The target is a bacterial AMMECR1 domain-containing protein.

Target sequence: MRELTPQQGERLLRLARETIARRLGVGRGPDREMLDDEALQQRCGCFVTLKLAGQLRGCIGNLEPVGPLGESVMRNAESAAFHDHRFAPLTPEEFVRINLDISILTPAVRLDYRDGADLCRRLRPDIDGVILRADGAQATFLPQVWEQLPNPADFLDHLCLKAGLPKSAWRGGRLEISIYQVRSFSERQQ

Starting minibinder sequence: MTLLEQMKEEFKKADPKDYKKLFKKEARRLFFADDEEDGDGYQFRDFSLEFLEFLEEVYDAAEKQ

Predicted complex (target, then binder):
Amino acid sequence: MRELTPQQGERLLRLARETIARRLGVGRGPDREMLDDEALQQRCGCFVTLKLAGQLRGCIGNLEPVGPLGESVMRNAESAAFHDHRFAPLTPEEFVRINLDISILTPAVRLDYRDGADLCRRLRPDIDGVILRADGAQATFLPQVWEQLPNPADFLDHLCLKAGLPKSAWRGGRLEISIYQVRSFSERQQ
Amino acid sequence: MTLLEQMKEEFKKADPKDYKKLFKKEARRLFFADDEEDGDGYQFRDFSLEFLEFLEEVYDAAEKQ
């Protein structure tokens, strides 16, 4: 995966913001040349997160690459703003007050582990994003979730709940676990 | 009325025998984006502690049935 510069991260953030502005009718949308950067043509999973006054306002992403990164950011920005059913569609009043964050994912890698205790030891708080899969269920937590759930057992309990599984399901050591890392860019990166 | 408030109202009205079914339904509803474009990947909603705490409450209630 090609490493992104701070300038490329800022371009992705502007791409996301301009996409939302277009949908709200308060902007023309991204210029076509914003997508010409070769680094934005790479295929990565990504998440776009909107926060309002420091609180989650929308967050949509894809774990597997769907297309070029720039296009995925635009699609996920629109979805996070208008199609995250935990929230009403974003309003123009909210738009001027939101903060955007973009997380770029490394390819997920299957984590080999012996049992639940070994799983807890292998996960790296603040570093690993975690994907849980079991027959028809799956869920992920981005690395930022460790800030609120720093204990691996609590983290895994809640990840199971997010997947619609019993909160202790990870303890039997039978779940498919994959890990990934993120490179993040936030508006007001200083 | 917020989505969380609506979900809490639905939980209050639900028959206890349906709590397990409600738990699975709400977990899917809360955390998966709809991928109507038939893309190669799934879209996922990220973490909200408020919603996870509520989901855990429903789960715990279902386990006591």
């Amino acid at each position: 995966m090609r490493e992104l510069t701070p300038q490329q991260g800022e371009r992705l953030l502007r791409l996301a913001r301009e996409t939302i502005a277009r949908r709200l009718g308060v902007g023309r949308g991204p210029d076509r040349e914003m997508l010409d950067d070769e680094a934005l043509q790479q295929r990565c999973g990504c998440f776009v997160t909107l926060k309002l006054a420091g609180q989650l306002r929308g967050c949509i992403g894809n774990l597997e690459p769907v297309g070029p990164l720039g296009e995925s950011v635009m699609r996920n920005a629109e979805s996070a703003a208008f199609h995250d059913h935990r929230f009403a569609p974003l309003t123009p009043e909210e738009f001027v007050r939101i903060n955007l964050d973009i997380s770029i994912l490394t390819p997920a890698v299957r984590l080999d582990y012996r049992d639940g205790a070994d799983l807890c030891r292998r996960l790296r708080p603040d570093i690993d994003g975690v994907i849980l899969r079991a027959d028809g269920a799956q869920a992920t937590f981005l690395p930022q979730v460790w800030e609120q759930l720093p204990n691996p057992a609590d983290f895994l309990d809640h990840l199971c709940l997010k997947a619609g599984l019993p909160k202790s399901a990870w303890r039997g050591g039978r779940l498919e676990i994959s890990i990934y890392q993120v490179r993040s860019f936030s508006e007001r990166q200083q | 009325m917020t989505l969380l408030e609506q979900m809490k109202e639905e939980f209050k009205k639900a028959d206890p025998k349906d709590y397990k079914k409600l738990f699975k339904k709400e977990a899917r509803r809360l955390f998966f984006a709809d991928d109507e474009e038939d893309g190669d990947g799934y879209q996922f909603r990220d973490f909200s502690l408020e919603f996870l705490e509520f989901l855990e409450e429903v789960y715990d209630a279902a386990e006591k049935q």

All structures here are models, so every effect on binding is a prediction rather than a measurement.

## Round 1: E26I

The binder's E26, in helix 2, has no steady contact with the target. With E26I, predicted affinity increases, and this becomes the parent. I26 makes no steady contact either, so the effect is probably indirect. Elsewhere, binder F51 now packs against target R86, while binder R45 and D46 lose some contacts.

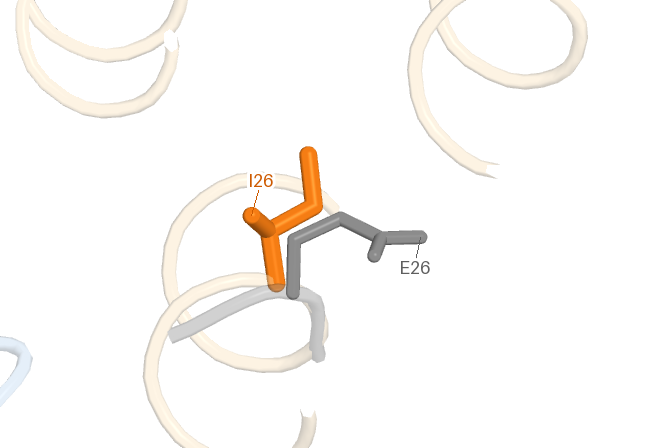
E26I, with the old side chain gray and the new one orange; target residues, blue in these close-ups, are too distant to appear. In every panel, a dashed line is a polar contact in that particular model; a bond that most other predictions lack is treated as absent in the text.

## Round 2: F32L/D46Q

Both are binder loop positions: F32 grazes target Q138, while D46 packs against target C59 and L142 and hydrogen-bonds to Q144 and R86. Computed binding goes down sharply, and the model cannot place the variant confidently. Lengthening and neutralizing D46 may disrupt its hydrogen bonding, but F32L could also be responsible.

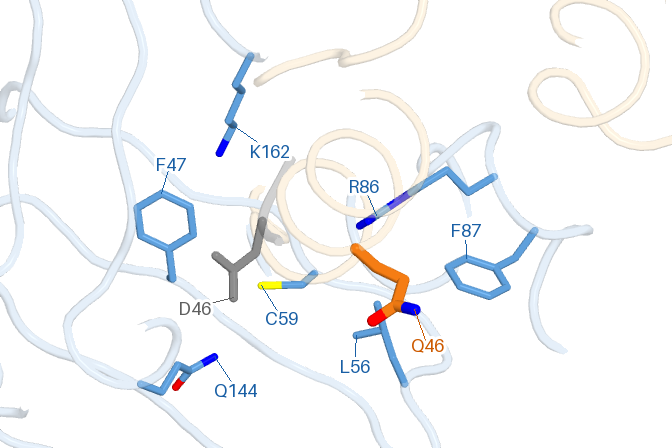
D46Q overlaid on the parent's pose, near target C59, R86 and Q144.

## Round 3: L55A

L55, in the binder's helix 3, packs against target L161. The alanine variant scores far below the parent and has no reliable pose. This lone mutation shows that the leucine matters, probably because a methyl group cannot fill its place in the hydrophobic packing.

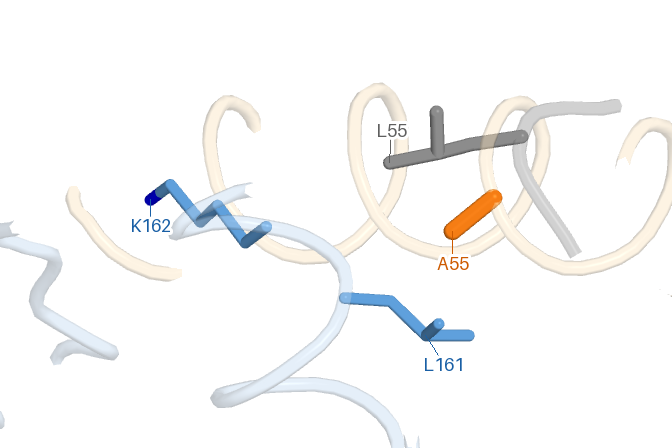
L55A overlaid on the parent's pose, beside target L161 and K162.

## Round 4: F31Y/F47L

Binder F31, in helix 2, lies against target K162, and the binder's loop residue F47 covers target F141, V145, Q148 and L149. The pair brings a large predicted loss. The pose shifts, with Y31 moving to target Q138 and A139 and L47 to K162. Leaving that largely hydrophobic patch is a plausible cost, though the two mutations cannot be separated.

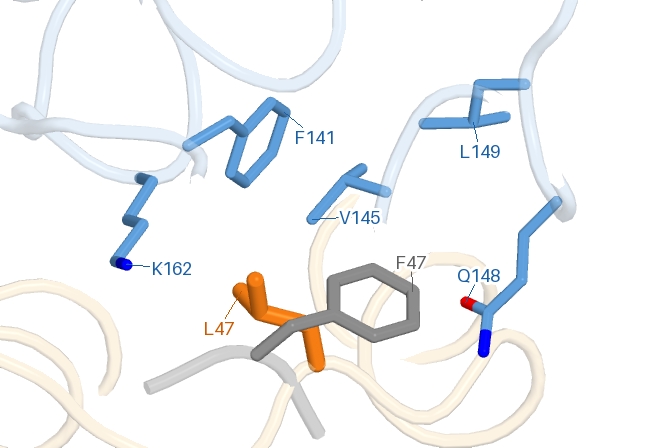
F47L with target F141, V145, Q148, L149 and K162.

## Round 5: L3V/E36Y

Binder L3, in helix 1, only brushes target H85, and loop residue E36 has no steady partner. Predicted affinity is about the same, so the parent stays. V3 and Y36 remain just as peripheral. Binder R45 loses its salt bridge to target D84 without an evident net cost.

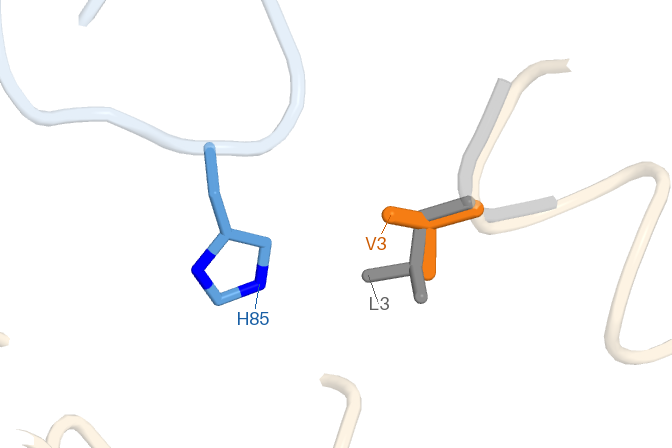
L3V beside target H85.

## Round 6: S48N/L52I

The binder's loop residue S48 lightly touches target R86, while L52 in helix 3 packs against target F141 and H158. This variant scores level with the parent and is not kept. N48 grazes target L56 and R86, and I52 contacts H158 and K162. Isoleucine preserves size and hydrophobicity, which may explain the tolerance.

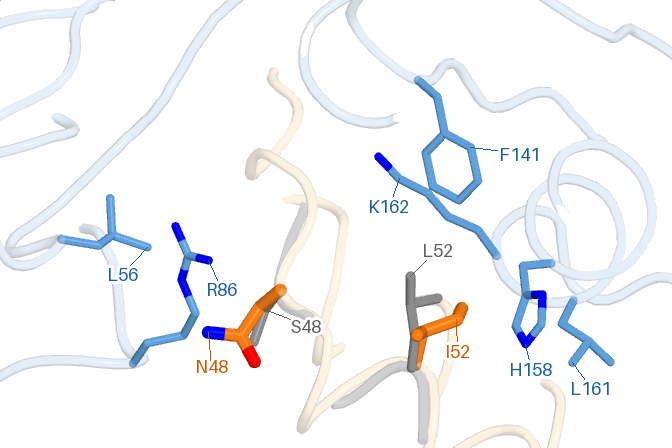
S48N/L52I among target L56, R86, F141, H158 and K162.

## Round 7: F47M/L52R

Binder F47 and L52 share target F141, with F47 also reaching V145 and L52 reaching H158. Predicted affinity decreases steeply, and no convincing pose emerges. Arginine would bring a positive charge into hydrophobic packing near target K162, a likely problem, though losing the ring at 47 may contribute.

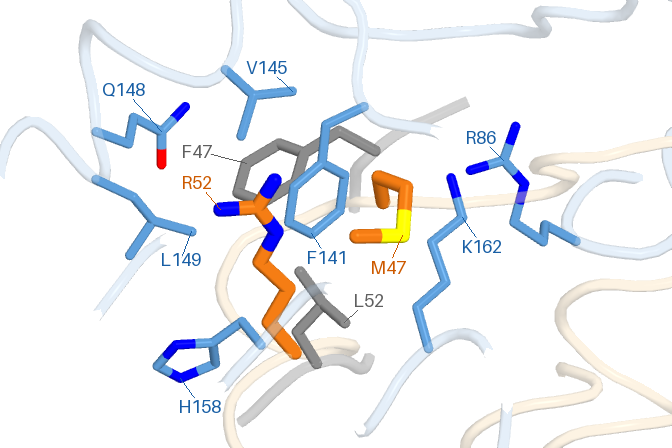
F47M/L52R overlaid on the parent's pose, around target F141, V145, H158 and K162.

## Round 8: D40V/F44Q

The binder's loop residue D40 rests on target V66. Its strand residue F44 packs against target F47, L63 and Q138 and forms a backbone hydrogen bond with G61. Computed binding goes up, making this the new parent.

V40 has no steady contact, and Q44 only skims target F47, C59, I60, D84 and R86. Meanwhile, binder F32 settles against target A139 and K162, and binder D46 loses its bond to target Q144. The benefit may come from this rearrangement, since neither new side chain explains it directly.

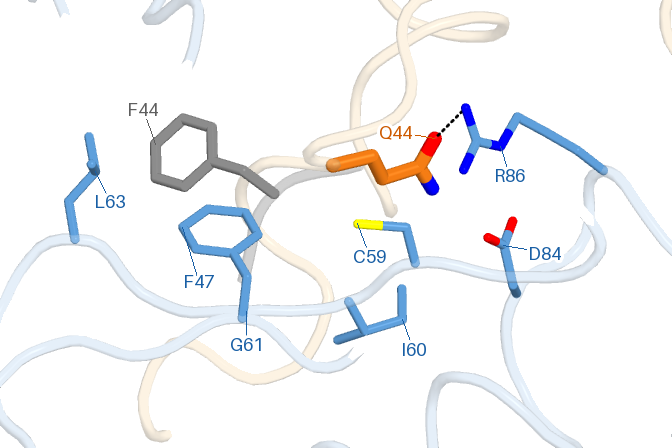
F44Q near target F47, C59, I60, G61 and L63.

## Round 9: Q44Y/F47E

Binder Q44 sits loosely by target C59 and I60, while binder F47 still covers the patch around target F141 and V145. Predicted affinity is much lower, with no trustworthy pose. A bulky tyrosine and a new charge arrive together, so the loss cannot be assigned to either.

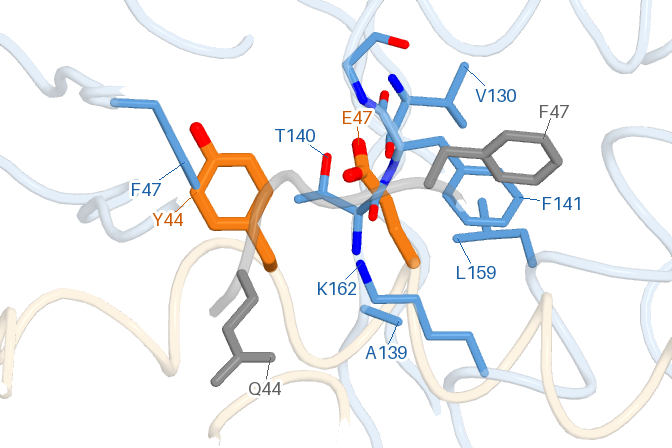
Q44Y/F47E overlaid on the parent's pose, near target F47, F141 and K162.

## Round 10: F31L/F47R

Binder F31 contacts target K162, and binder F47 lies on the neighboring F141 patch. The result is a heavy predicted loss and an uncertain pose. Arginine at 47 could repel target K162, and leucine at 31 offers less surface for packing against that lysine's hydrocarbon chain.

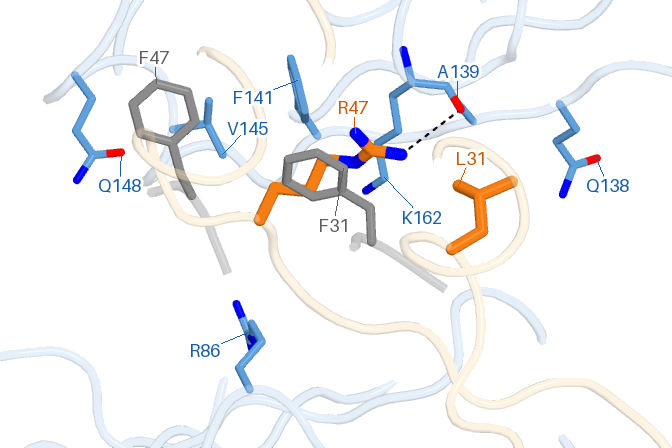
F31L/F47R with target Q138, A139, F141, V145 and K162.

## Round 11: A27V/F51E

Binder A27, in helix 2, sits at the edge of target L161, K162 and G164, while F51 in helix 3 packs against target R86. The variant scores far below the parent. V27 presses on target G164 and E51 forms a salt bridge with R86, but binder F23, F47 and Y59 each lose a contact. Valine may crowd a close approach to the target backbone, although E51 could share the blame.

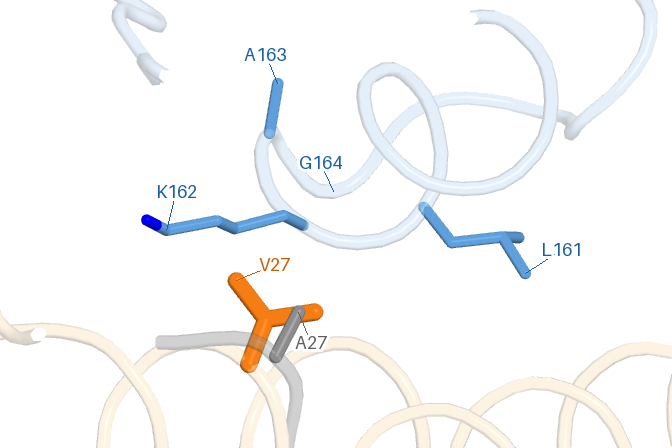
A27V beside target L161, K162, A163 and G164.

## Round 12: F23M/L49M

F23, in the binder's helix 2, covers target L161, G164 and L165, and L49 in helix 3 grazes target Q148. Computed binding goes down a long way. M49 packs against target Q148 and L149, but M23 hardly reaches the ring's former partners. Contacts gained here and around target H85 and R86 apparently cannot replace that aromatic packing.

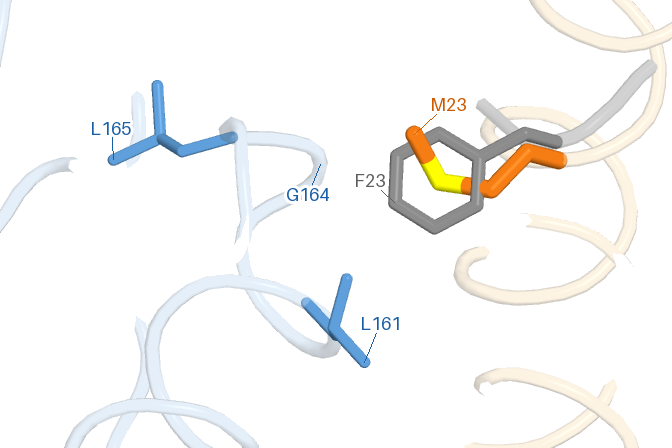
F23M facing target L161, G164 and L165.

## Round 13: F23L/A27D/L55W

All three binder positions face target L161: F23 and L55 pack against it, and A27 touches it lightly. Predicted affinity decreases drastically, and the model finds no dependable pose. A smaller side chain, an added charge and a much larger ring could each spoil the fit.

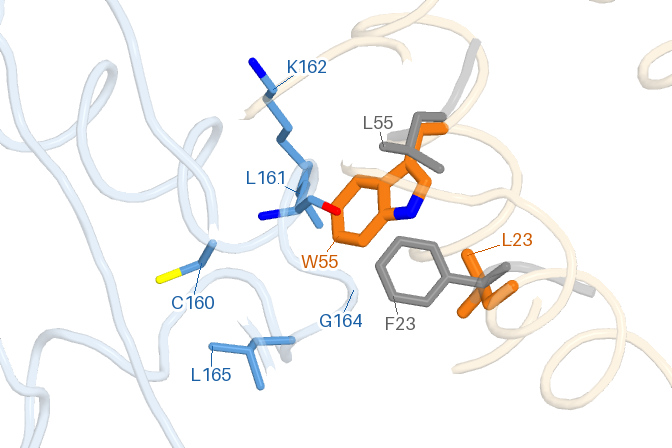
F23L/L55W overlaid on the parent's pose, around target L161, G164 and L165.

## Round 14: Q44F/F47E/F51A

Binder Q44 skims the target around C59 and I60, binder F47 covers the F141 patch, and binder F51 leans on target R86. Together the mutations give a predicted gain and become the parent.

E47 packs against target F141 and forms a salt bridge with K162, while the restored F44 makes only light contacts and A51 no steady ones. Binder L49 gains a backbone hydrogen bond to target Q148. The salt bridge is an attractive explanation, but F47E was also in round 9, so its value seems to depend on position 44, position 51 or both.

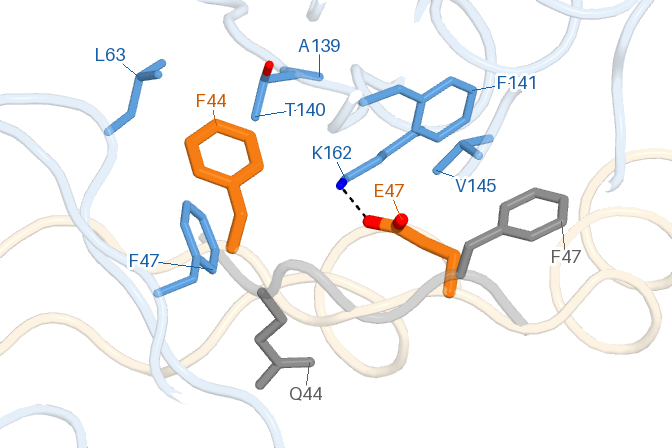
Q44F/F47E with target F47, L63, F141, V145 and K162.

## Round 15: L52Q/E56M

In the binder's helix 3, L52 packs against target F141 and H158. E56 hydrogen-bonds to target H158, lies against L161 and forms a salt bridge with K167. Predicted affinity is lower. Q52 makes only glancing contacts, and M56 keeps the packing but loses both polar interactions, so either could account for the decline.

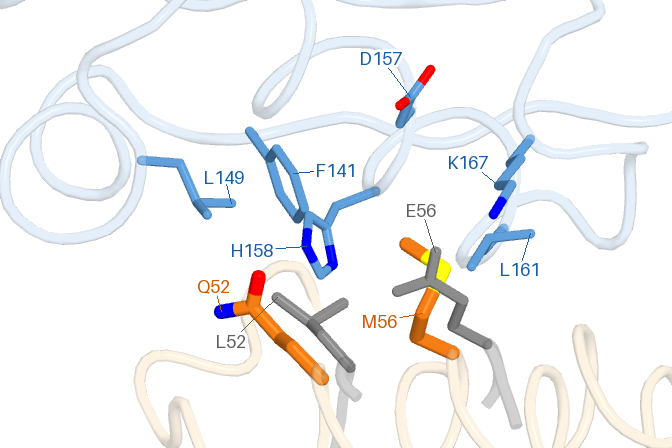
L52Q/E56M near target F141, H158, L161 and K167.

## Round 16: F32L/G39D

In the binder's loop, F32 now packs against target A139 and K162, and G39 brushes target V66. The variant scores below the parent. L32 only grazes target Q138, and D39 finds no steady partner. Lost ring packing is a likely cause, though replacing glycine may also restrict the loop.

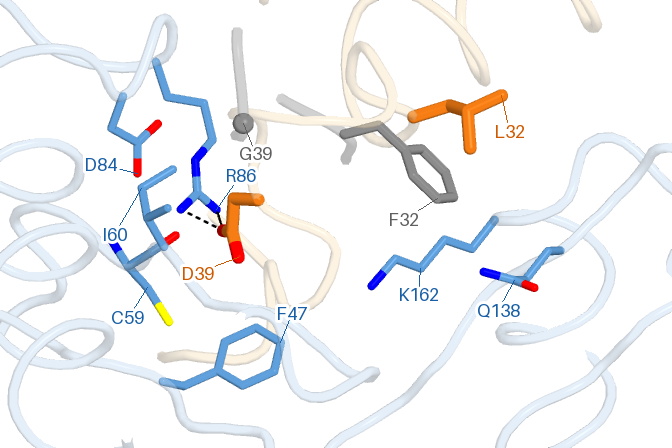
F32L/G39D with target F47, I60, R86, Q138 and K162.

## Round 17: L30F/E56K

Binder L30, in helix 2, just reaches target R86, while binder E56 engages target H158, L161 and K167. A large predicted loss follows. F30 has no steady contact, and K56 still touches target L161 but puts a positive charge beside K167. Binder F32 and E47 also lose their hold on target K162. Charge repulsion is the likeliest cause, though it is not tested alone.

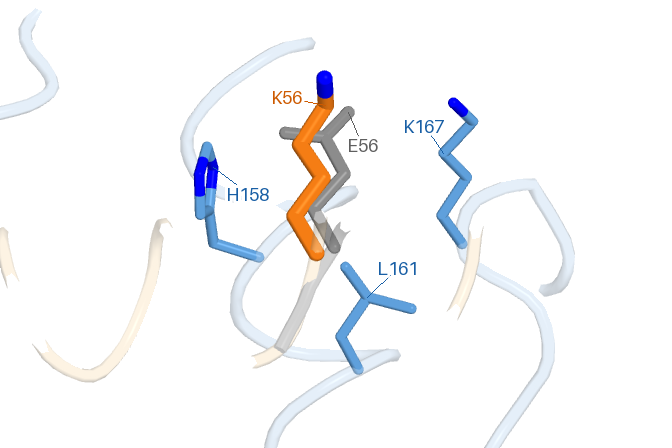
E56K beside target H158, L161 and K167.

## What the predictions favor

The best design comes from round 14 and carries E26I/D40V/F47E/F51A, with position 44 back to phenylalanine. It scores far above the start, and its modeled interface is confident.

Final sequence: MTLLEQMKEEFKKADPKDYKKLFKKIARRLFFADDEEDGVGYQFRDESLEALEFLEEVYDAAEKQ

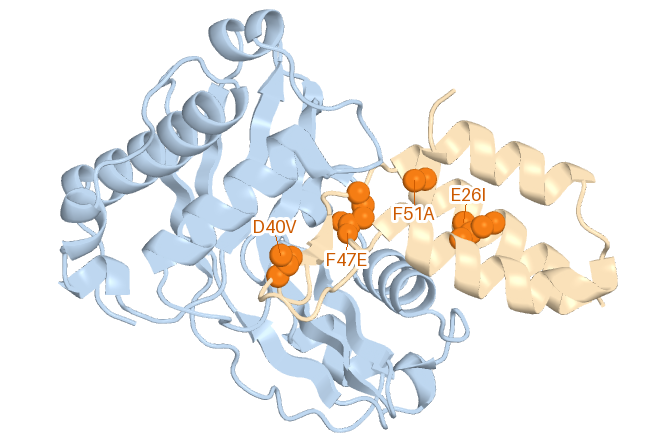
The final complex, with the target pale blue, the binder pale orange and side chains that differ from the start as orange spheres.

The predictions favor hydrophobic packing around target L161 from binder F23, L55 and Y59, with a small residue at 27. Only L55 is tested alone, and Y59 is never varied. They also favor binder F31 and F32 against target K162, and leucine or isoleucine at 52 by target H158.

Acidic side chains suit the target's lysines: binder E56 and D60 pair with K167, and E47 pairs with K162 in a design that also has F44 and A51. Binder D46 supplies a hydrogen bond to target Q144.

The changes to avoid, judging mostly from combined mutations, are shrinking L55, replacing the rings at 23, 31 or 32, and putting positive charge at binder positions 47, 52 or 56.